The site on this aromatic ring hydroxylase from Candidatus Magasanikbacteria posed a mixed chemical problem. It set acidic side chains, which are costly to bury without a partner, beside aliphatic surface that favors nonpolar cover. A helical minibinder of 68 residues was varied against it, with each step built on and compared with the current lead. All structures and binding effects were computed estimates and would need confirmation by experiment.

Target sequence: MKNIPNKEQIIERLETIIDPELSIDIYTMGLIYDIQILNKNDVKVIMTFTTPTCPVGPMLIGEVEKEIKVLGFKNVEVEITFEPMWTPPTELRVALGI

Starting binder: SRRRYFRQIDAMLEQIPPEEMESTLRRVERLIEQYGGTGVDPEALARLYVFRERLKRRIERAEAAAAQ

Predicted starting complex, target first:
């Protein structure tokens, strides 16, 4: 049965995108705030960076768009927000000892 | 120190909402995999292993309570 790719499949693609500073995937880091599948062609991702001045931000946005398009979506909108500002998830704090 | 390490992990576990325990476990498994692949931070791995074990126990207790 052929269906529109689901949210879990999008998450799996996002888990392949590695933040170069921590060497941890951007989904596990908690950088993805929301994933909205609007229809069979369109996805919106609301995400953040560890800081507002993240120098690799444009590269990460490009990788998000690319990986979601691999699933067959034609249009990917990436919205960057710092409301709220990123804080590390509990499990990342455990790994970092903070 | 190990005493601070254990107290910190227990306190962190208590802050996880029940509905987030399974997704937290997924991310812990991903972190263990990524830290284990680099091999450069055995203390991070040790902390993650203890956290994972205790999180699994909390999930099991919640499931047992729901089944009573």
């Amino acid at each position: 049965m052929k269906n529109i790719p689901n949210k879990e499949q999008i998450i799996e693609r996002l888990e392949t995108i590695i933040d170069p500073e921590l060497s941890i995937d951007i989904y596990t880091m908690g950088l993805i705030y929301d994933i909205q599948i609007l229809n069979k062609n369109d996805v919106k991702v609301i995400m953040t960076f560890t800081t507002p001045t993240c120098p690799v931000g444009p590269m990460l946005i490009g990788e998000v768009e690319k990986e979601i398009k691999v699933l067959g979506f034609k249009n990917v909108e990436v919205e960057i927000t710092f409301e709220p500002m990123w804080t590390p998830p509990t499990e990342l704090r455990v790994a970092l000892g903070i | 120190s190990r005493r601070r390490y254990f107290r910190q992990i227990d306190a962190m576990l208590e802050q996880i909402p029940p509905e987030e325990m399974e997704s937290t476990l997924r991310r812990v498994e991903r972190l263990i995999e990524q830290y284990g692949g680099t091999g450069v931070d055995p203390e991070a791995l040790a902390r993650l292993y203890v956290f994972r074990e205790r999180l699994k126990r909390r999930i099991e207790r919640a499931e047992a309570a729901a089944a009573q």

In the starting model, the binder's second helix met the target's Glu8, Glu15, Asp25 and Glu91, as well as Ile24 and Thr28. Its first and third helices rested on the target helix that begins at Thr90.

## Step 1: R26E and F51M

The model indicated that R26E with F51M greatly weakened the interface, and no reliable binding mode emerged. Binder Arg26 had formed salt bridges with target Glu8 and Glu15, which a glutamate would probably repel. Binder Phe51 had lain against target Thr90, Glu91 and Val94, and methionine lacked its flat ring. The two effects could not be separated.

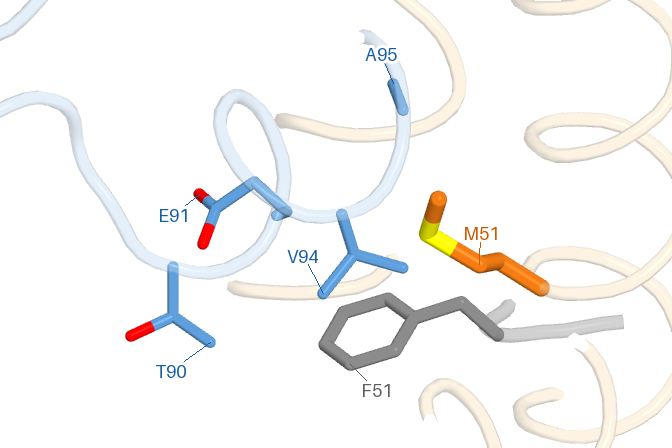
F51M near target Thr90, Glu91, Val94 and Ala95, with the old side chain gray, the new one orange and target residues blue. Dashes in these pictures mark polar contacts in a single prediction; the text goes by what most predictions agree on, which may be fewer bonds.

## Step 2: R27H, V28A and R30Y

For R27H, V28A and R30Y together, the predicted binding outlook was strongly negative, with no dependable placement. Binder Arg27 and Arg30 had paired with target Glu91 and Asp25, respectively, and binder Val28 had touched Glu91. Losing both positive charges was a plausible cause.

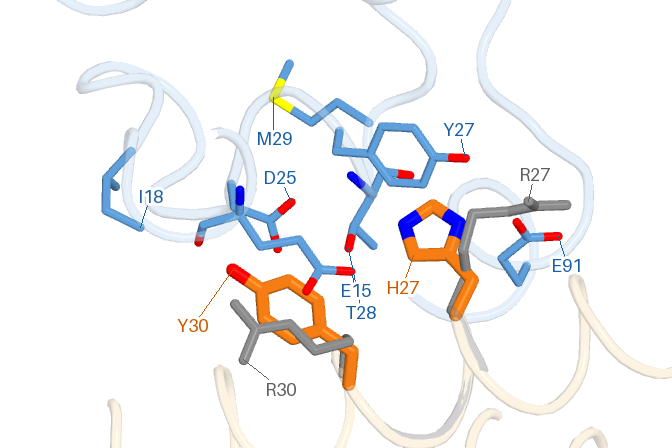
R27H and R30Y, overlaid on the earlier pose, near target Glu15, Asp25, Thr28 and Glu91.

## Step 3: R27M

After R27M, the predicted affinity was lower. Methionine kept arginine's contacts with target Thr28 and Glu91 and added Tyr27, but could not form the Glu91 salt bridge. Binder Arg26 also lost its pairing with Glu15, and binder Phe51 its contact with Glu91. Nonpolar contact apparently did not make up for the charge.

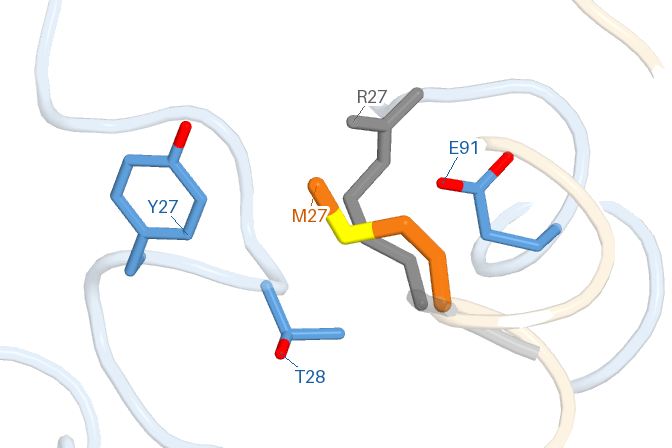
R27M beside target Tyr27, Thr28 and Glu91.

## Step 4: R27K and F51W

Put simply, R27K with F51W was expected to make the binder hold far less tightly, and its position became uncertain. Lysine retained a positive charge for target Glu91 but had less reach and fewer hydrogen-bond donors. Tryptophan may have been too bulky against target Thr90 and Val94. Either could have been responsible.

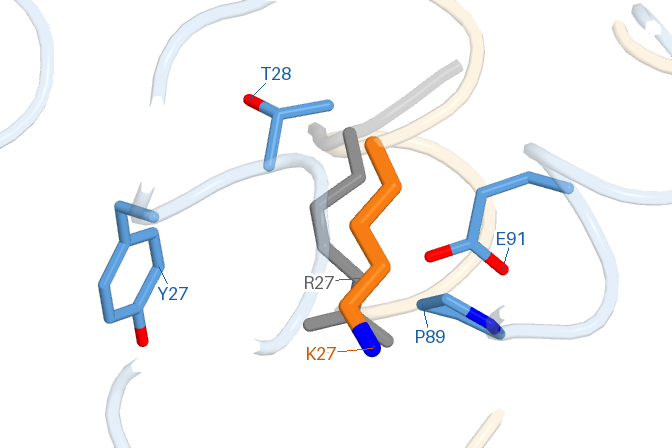
R27K, overlaid on the earlier pose, near target Tyr27, Thr28, Pro89 and Glu91.

## Step 5: A44S and R47Y

According to the model, A44S with R47Y weakened the interface severely, leaving no trustworthy pose. Binder Ala44 had rested on target Ala95, while binder Arg47 had hydrogen-bonded to the backbone of Val94 and Ala95. Arginine suits the exposed carbonyls at a helix end, and tyrosine probably could not engage them similarly. Serine also added polarity to a nonpolar contact.

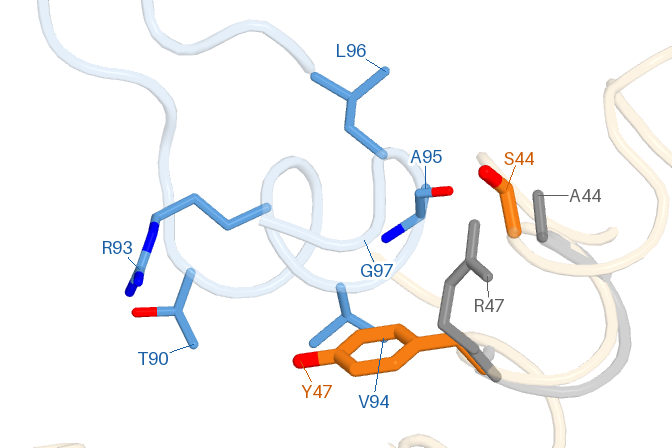
R47Y and A44S, overlaid on the earlier pose, near target Val94, Ala95 and Gly97.

## Step 6: M12Q and R26V

The computed outlook for M12Q with R26V was sharply negative, and the complex could not be modelled reliably. Glutamine put a polar amide where binder Met12 had covered target Thr90, Arg93 and Val94. Valine offered no charge for target Glu8 and Glu15. Neither substitution was isolated.

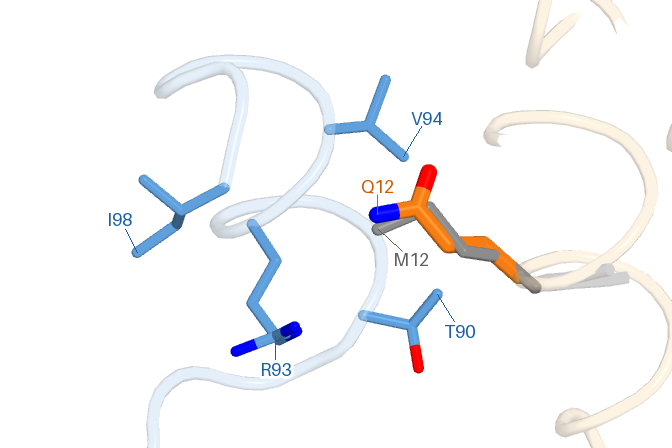
M12Q beside target Thr90, Arg93, Val94 and Ile98.

## Step 7: R3A, Q34Y and Y35F

With R3A, Q34Y and Y35F, the predicted affinity was higher, and this variant became the current lead. Binder Tyr34 preserved glutamine's contact with target Ile24 and its hydrogen bonds to the Asp25 side chain and backbone, while also packing against Asp25. Binder Phe35 kept target Ala95 but lost Ile24, and position 3 had no stable contact before or after.

Elsewhere, binder Arg26 reached target Ile11, and binder Arg27 gained packing and a backbone hydrogen bond with target Tyr27. The added contact may have helped, but no single substitution could be credited.

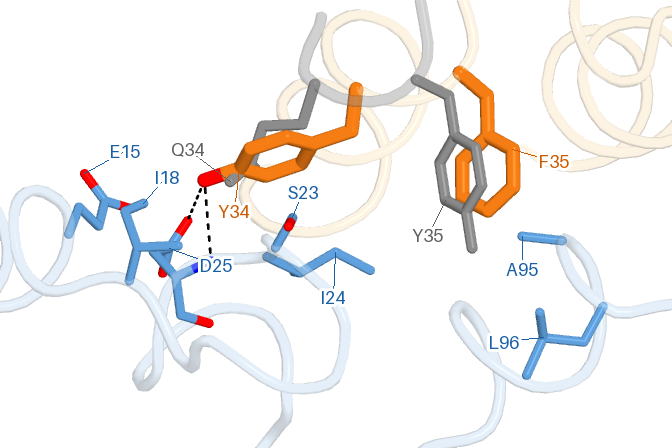
Q34Y and Y35F near target Ser23, Ile24, Asp25 and Ala95.

## Step 8: R26G

R26G was predicted to loosen the binder's grip greatly. Glycine gave up the salt bridges to target Glu8 and Glu15 and the contact with Ile11. Binder Thr24, Arg27 and Arg30 lost contacts too, suggesting that Arg26 helped seat the whole helix.

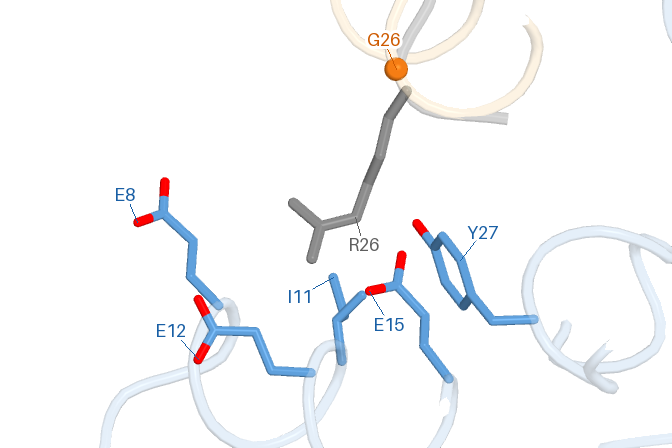
R26G near target Glu8, Ile11 and Glu15.

## Step 9: F51Y

The model found that F51Y weakened the interface. Tyrosine touched the same target residues as phenylalanine (Thr90, Glu91 and Val94), so the contacts did not explain the decline. Its hydroxyl may have been partly buried without a partner.

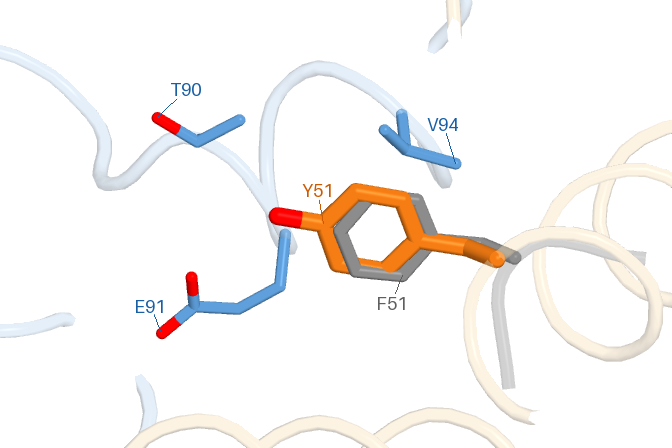
F51Y beside target Thr90, Glu91 and Val94.

## Step 10: G37K

The predicted binding outlook for G37K was negative. Neither residue at this position in the binder's second helix made lasting contact with the target, and the cause remained unclear.

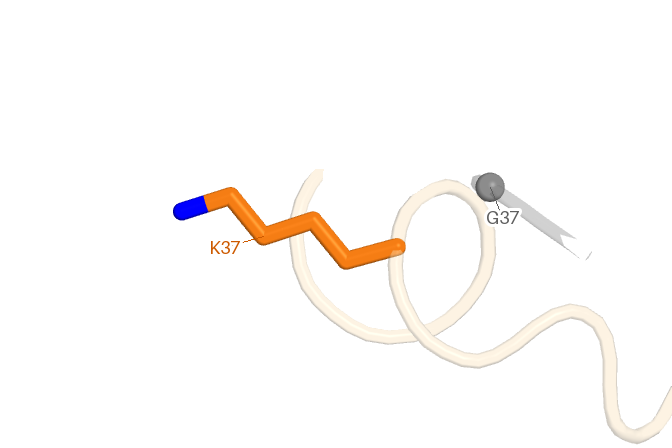
G37K, with no target residue close enough to be drawn.

## Step 11: R26A, R27F and Y34K

After R26A, R27F and Y34K, the computed affinity was far lower, and no credible pose remained. The substitutions removed the binder's charged partners for target Glu8, Glu15 and Glu91, along with the ring lying on Ile24 and Asp25. Judging from steps 3 and 8, the arginine losses probably contributed.

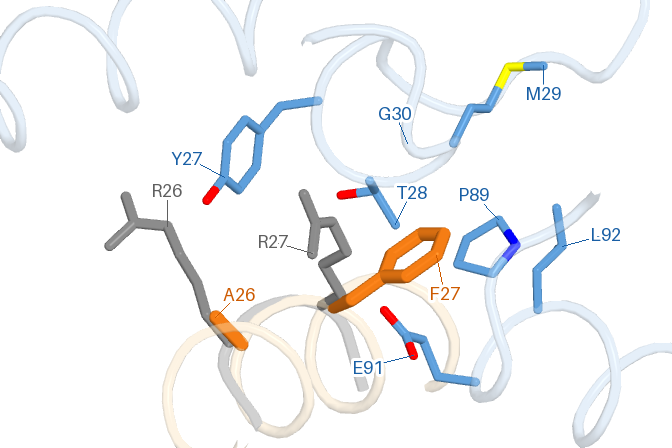
R27F and R26A, overlaid on the earlier pose, with target Tyr27, Thr28, Pro89 and Glu91.

## Step 12: F35Q and L48E

F35Q with L48E was expected to make the binder stick much less tightly, and its placement was unresolved. Binder Phe35 and Leu48 had both covered target Ala95. An amide and a carboxylate were probably poor partners for that methyl group, and the new charge may also have repelled target Glu91.

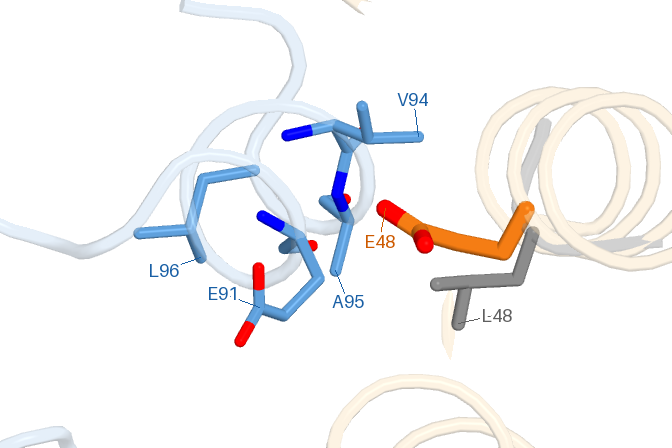
L48E, overlaid on the earlier pose, near target Glu91, Val94, Ala95 and Leu96.

## Step 13: R47S

In the model, R47S alone weakened the interface drastically and left the binding mode undefined. Serine was presumably too short to replace arginine's hydrogen bonds to the backbone of target Val94 and Ala95, or its contact with Gly97. This agreed with the reading of step 5.

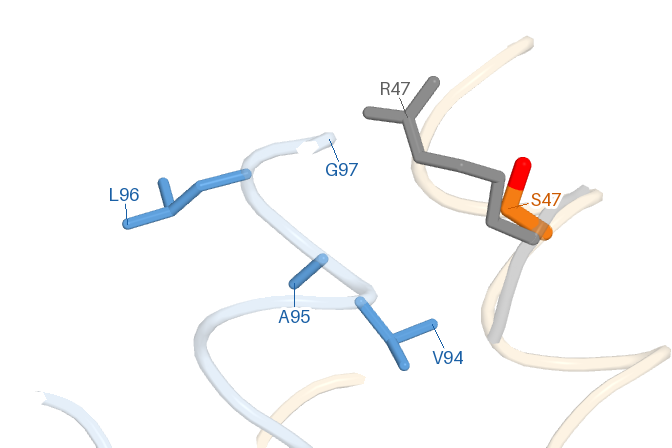
R47S, overlaid on the earlier pose, near target Val94, Ala95 and Gly97.

## Step 14: L13V and A46D

For L13V with A46D, the computed outlook was positive, and both were carried into the current lead. These positions, in the binder's first and third helices, had no persistent target contact before or after. The contacts therefore left the gain unexplained.

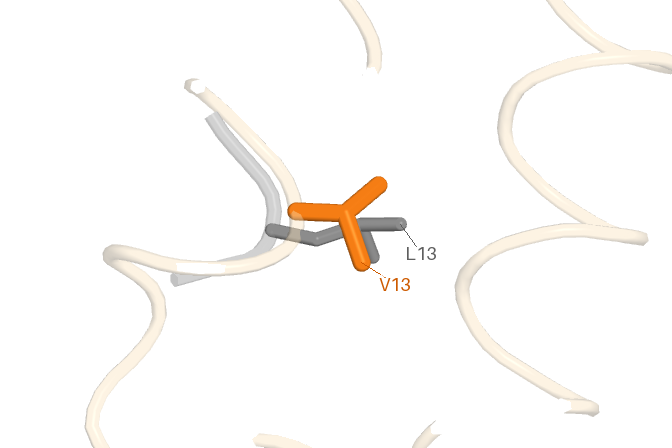
L13V, with no target residue near enough to be drawn.

## Step 15: R26S

Following R26S, the predicted affinity was much lower. Serine lost arginine's contacts with target Glu8, Ile11 and Glu15, and binder Arg27 disengaged from target Tyr27. Binder Arg30 gained a salt bridge to Glu15 and traded packing on Thr28 for a hydrogen bond, apparently without compensating. Since serine fared like glycine, the missing long, cationic side chain was the likely cause.

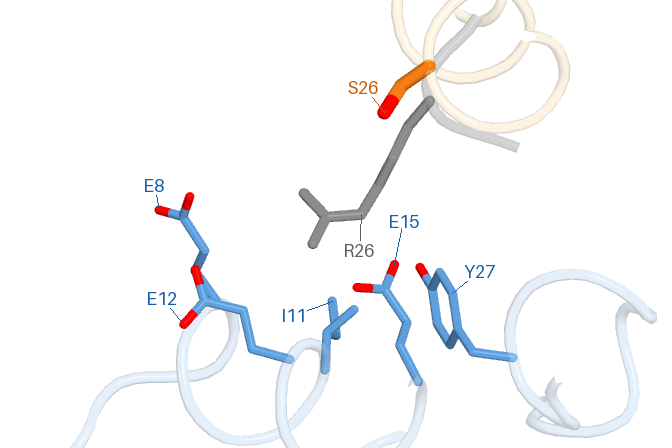
R26S near target Glu8, Ile11 and Glu15.

## Step 16: T24S

Put simply, T24S was predicted to make the binder stick more tightly, and it was retained. Binder Thr24 had only rested against target Glu91, whereas serine hydrogen-bonded to it, perhaps because losing the methyl group freed the hydroxyl to turn. Binder Arg27 shifted its backbone hydrogen bond from target Tyr27 to Thr28 and its packing from Tyr27 to Pro89. Binder Val28 lost contact with Glu91.

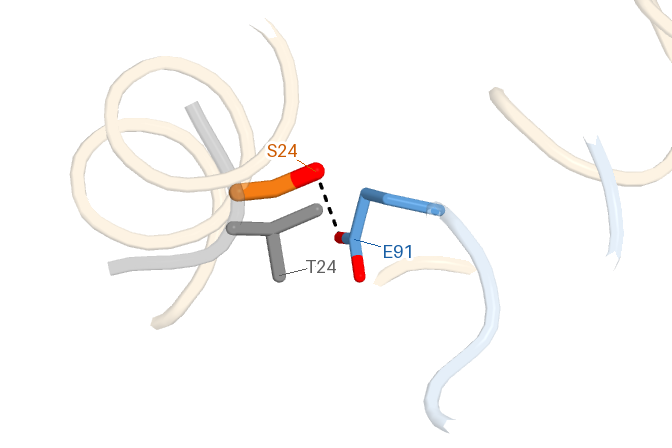
T24S beside target Glu91.

## Final design and preferences of the site

The best design carried R3A, L13V, T24S, Q34Y, Y35F and A46D. Its predicted binding was far better than that of the starting binder, and its interface was modelled with confidence.

Final binder: SRARYFRQIDAMVEQIPPEEMESSLRRVERLIEYFGGTGVDPEALDRLYVFRERLKRRIERAEAAAAQ

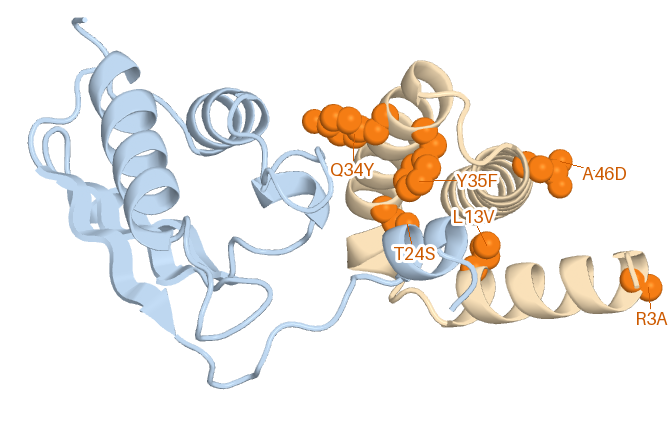
The final complex, with the target pale blue, the binder pale orange and the side chains that differ from the start as orange spheres.

The predictions favored long, cationic side chains at three binder positions where single substitutions tested them: Arg26 for target Glu8 and Glu15, Arg27 for Glu91, and Arg47 for the backbone of Val94 and Ala95. Binder Arg30 paired with target Asp25 but was never changed alone. A small hydroxyl at binder position 24 suited Glu91, and tyrosine at position 34, introduced with other changes, combined hydrogen bonding to Asp25 with cover for Ile24.

The remaining surface favored nonpolar partners, with binder Met12 and Phe51 over target Thr90 and Val94, and binder Phe35, Ala44 and Leu48 around Ala95. Binder Leu31, never varied, spanned target Ile24, Thr28, Glu91 and Leu92. The predictions argued against shortening or neutralizing the interface arginines, adding a hydroxyl to Phe51 or placing lysine at position 37. Less directly, they disfavored polar or acidic groups over target Val94 and Ala95.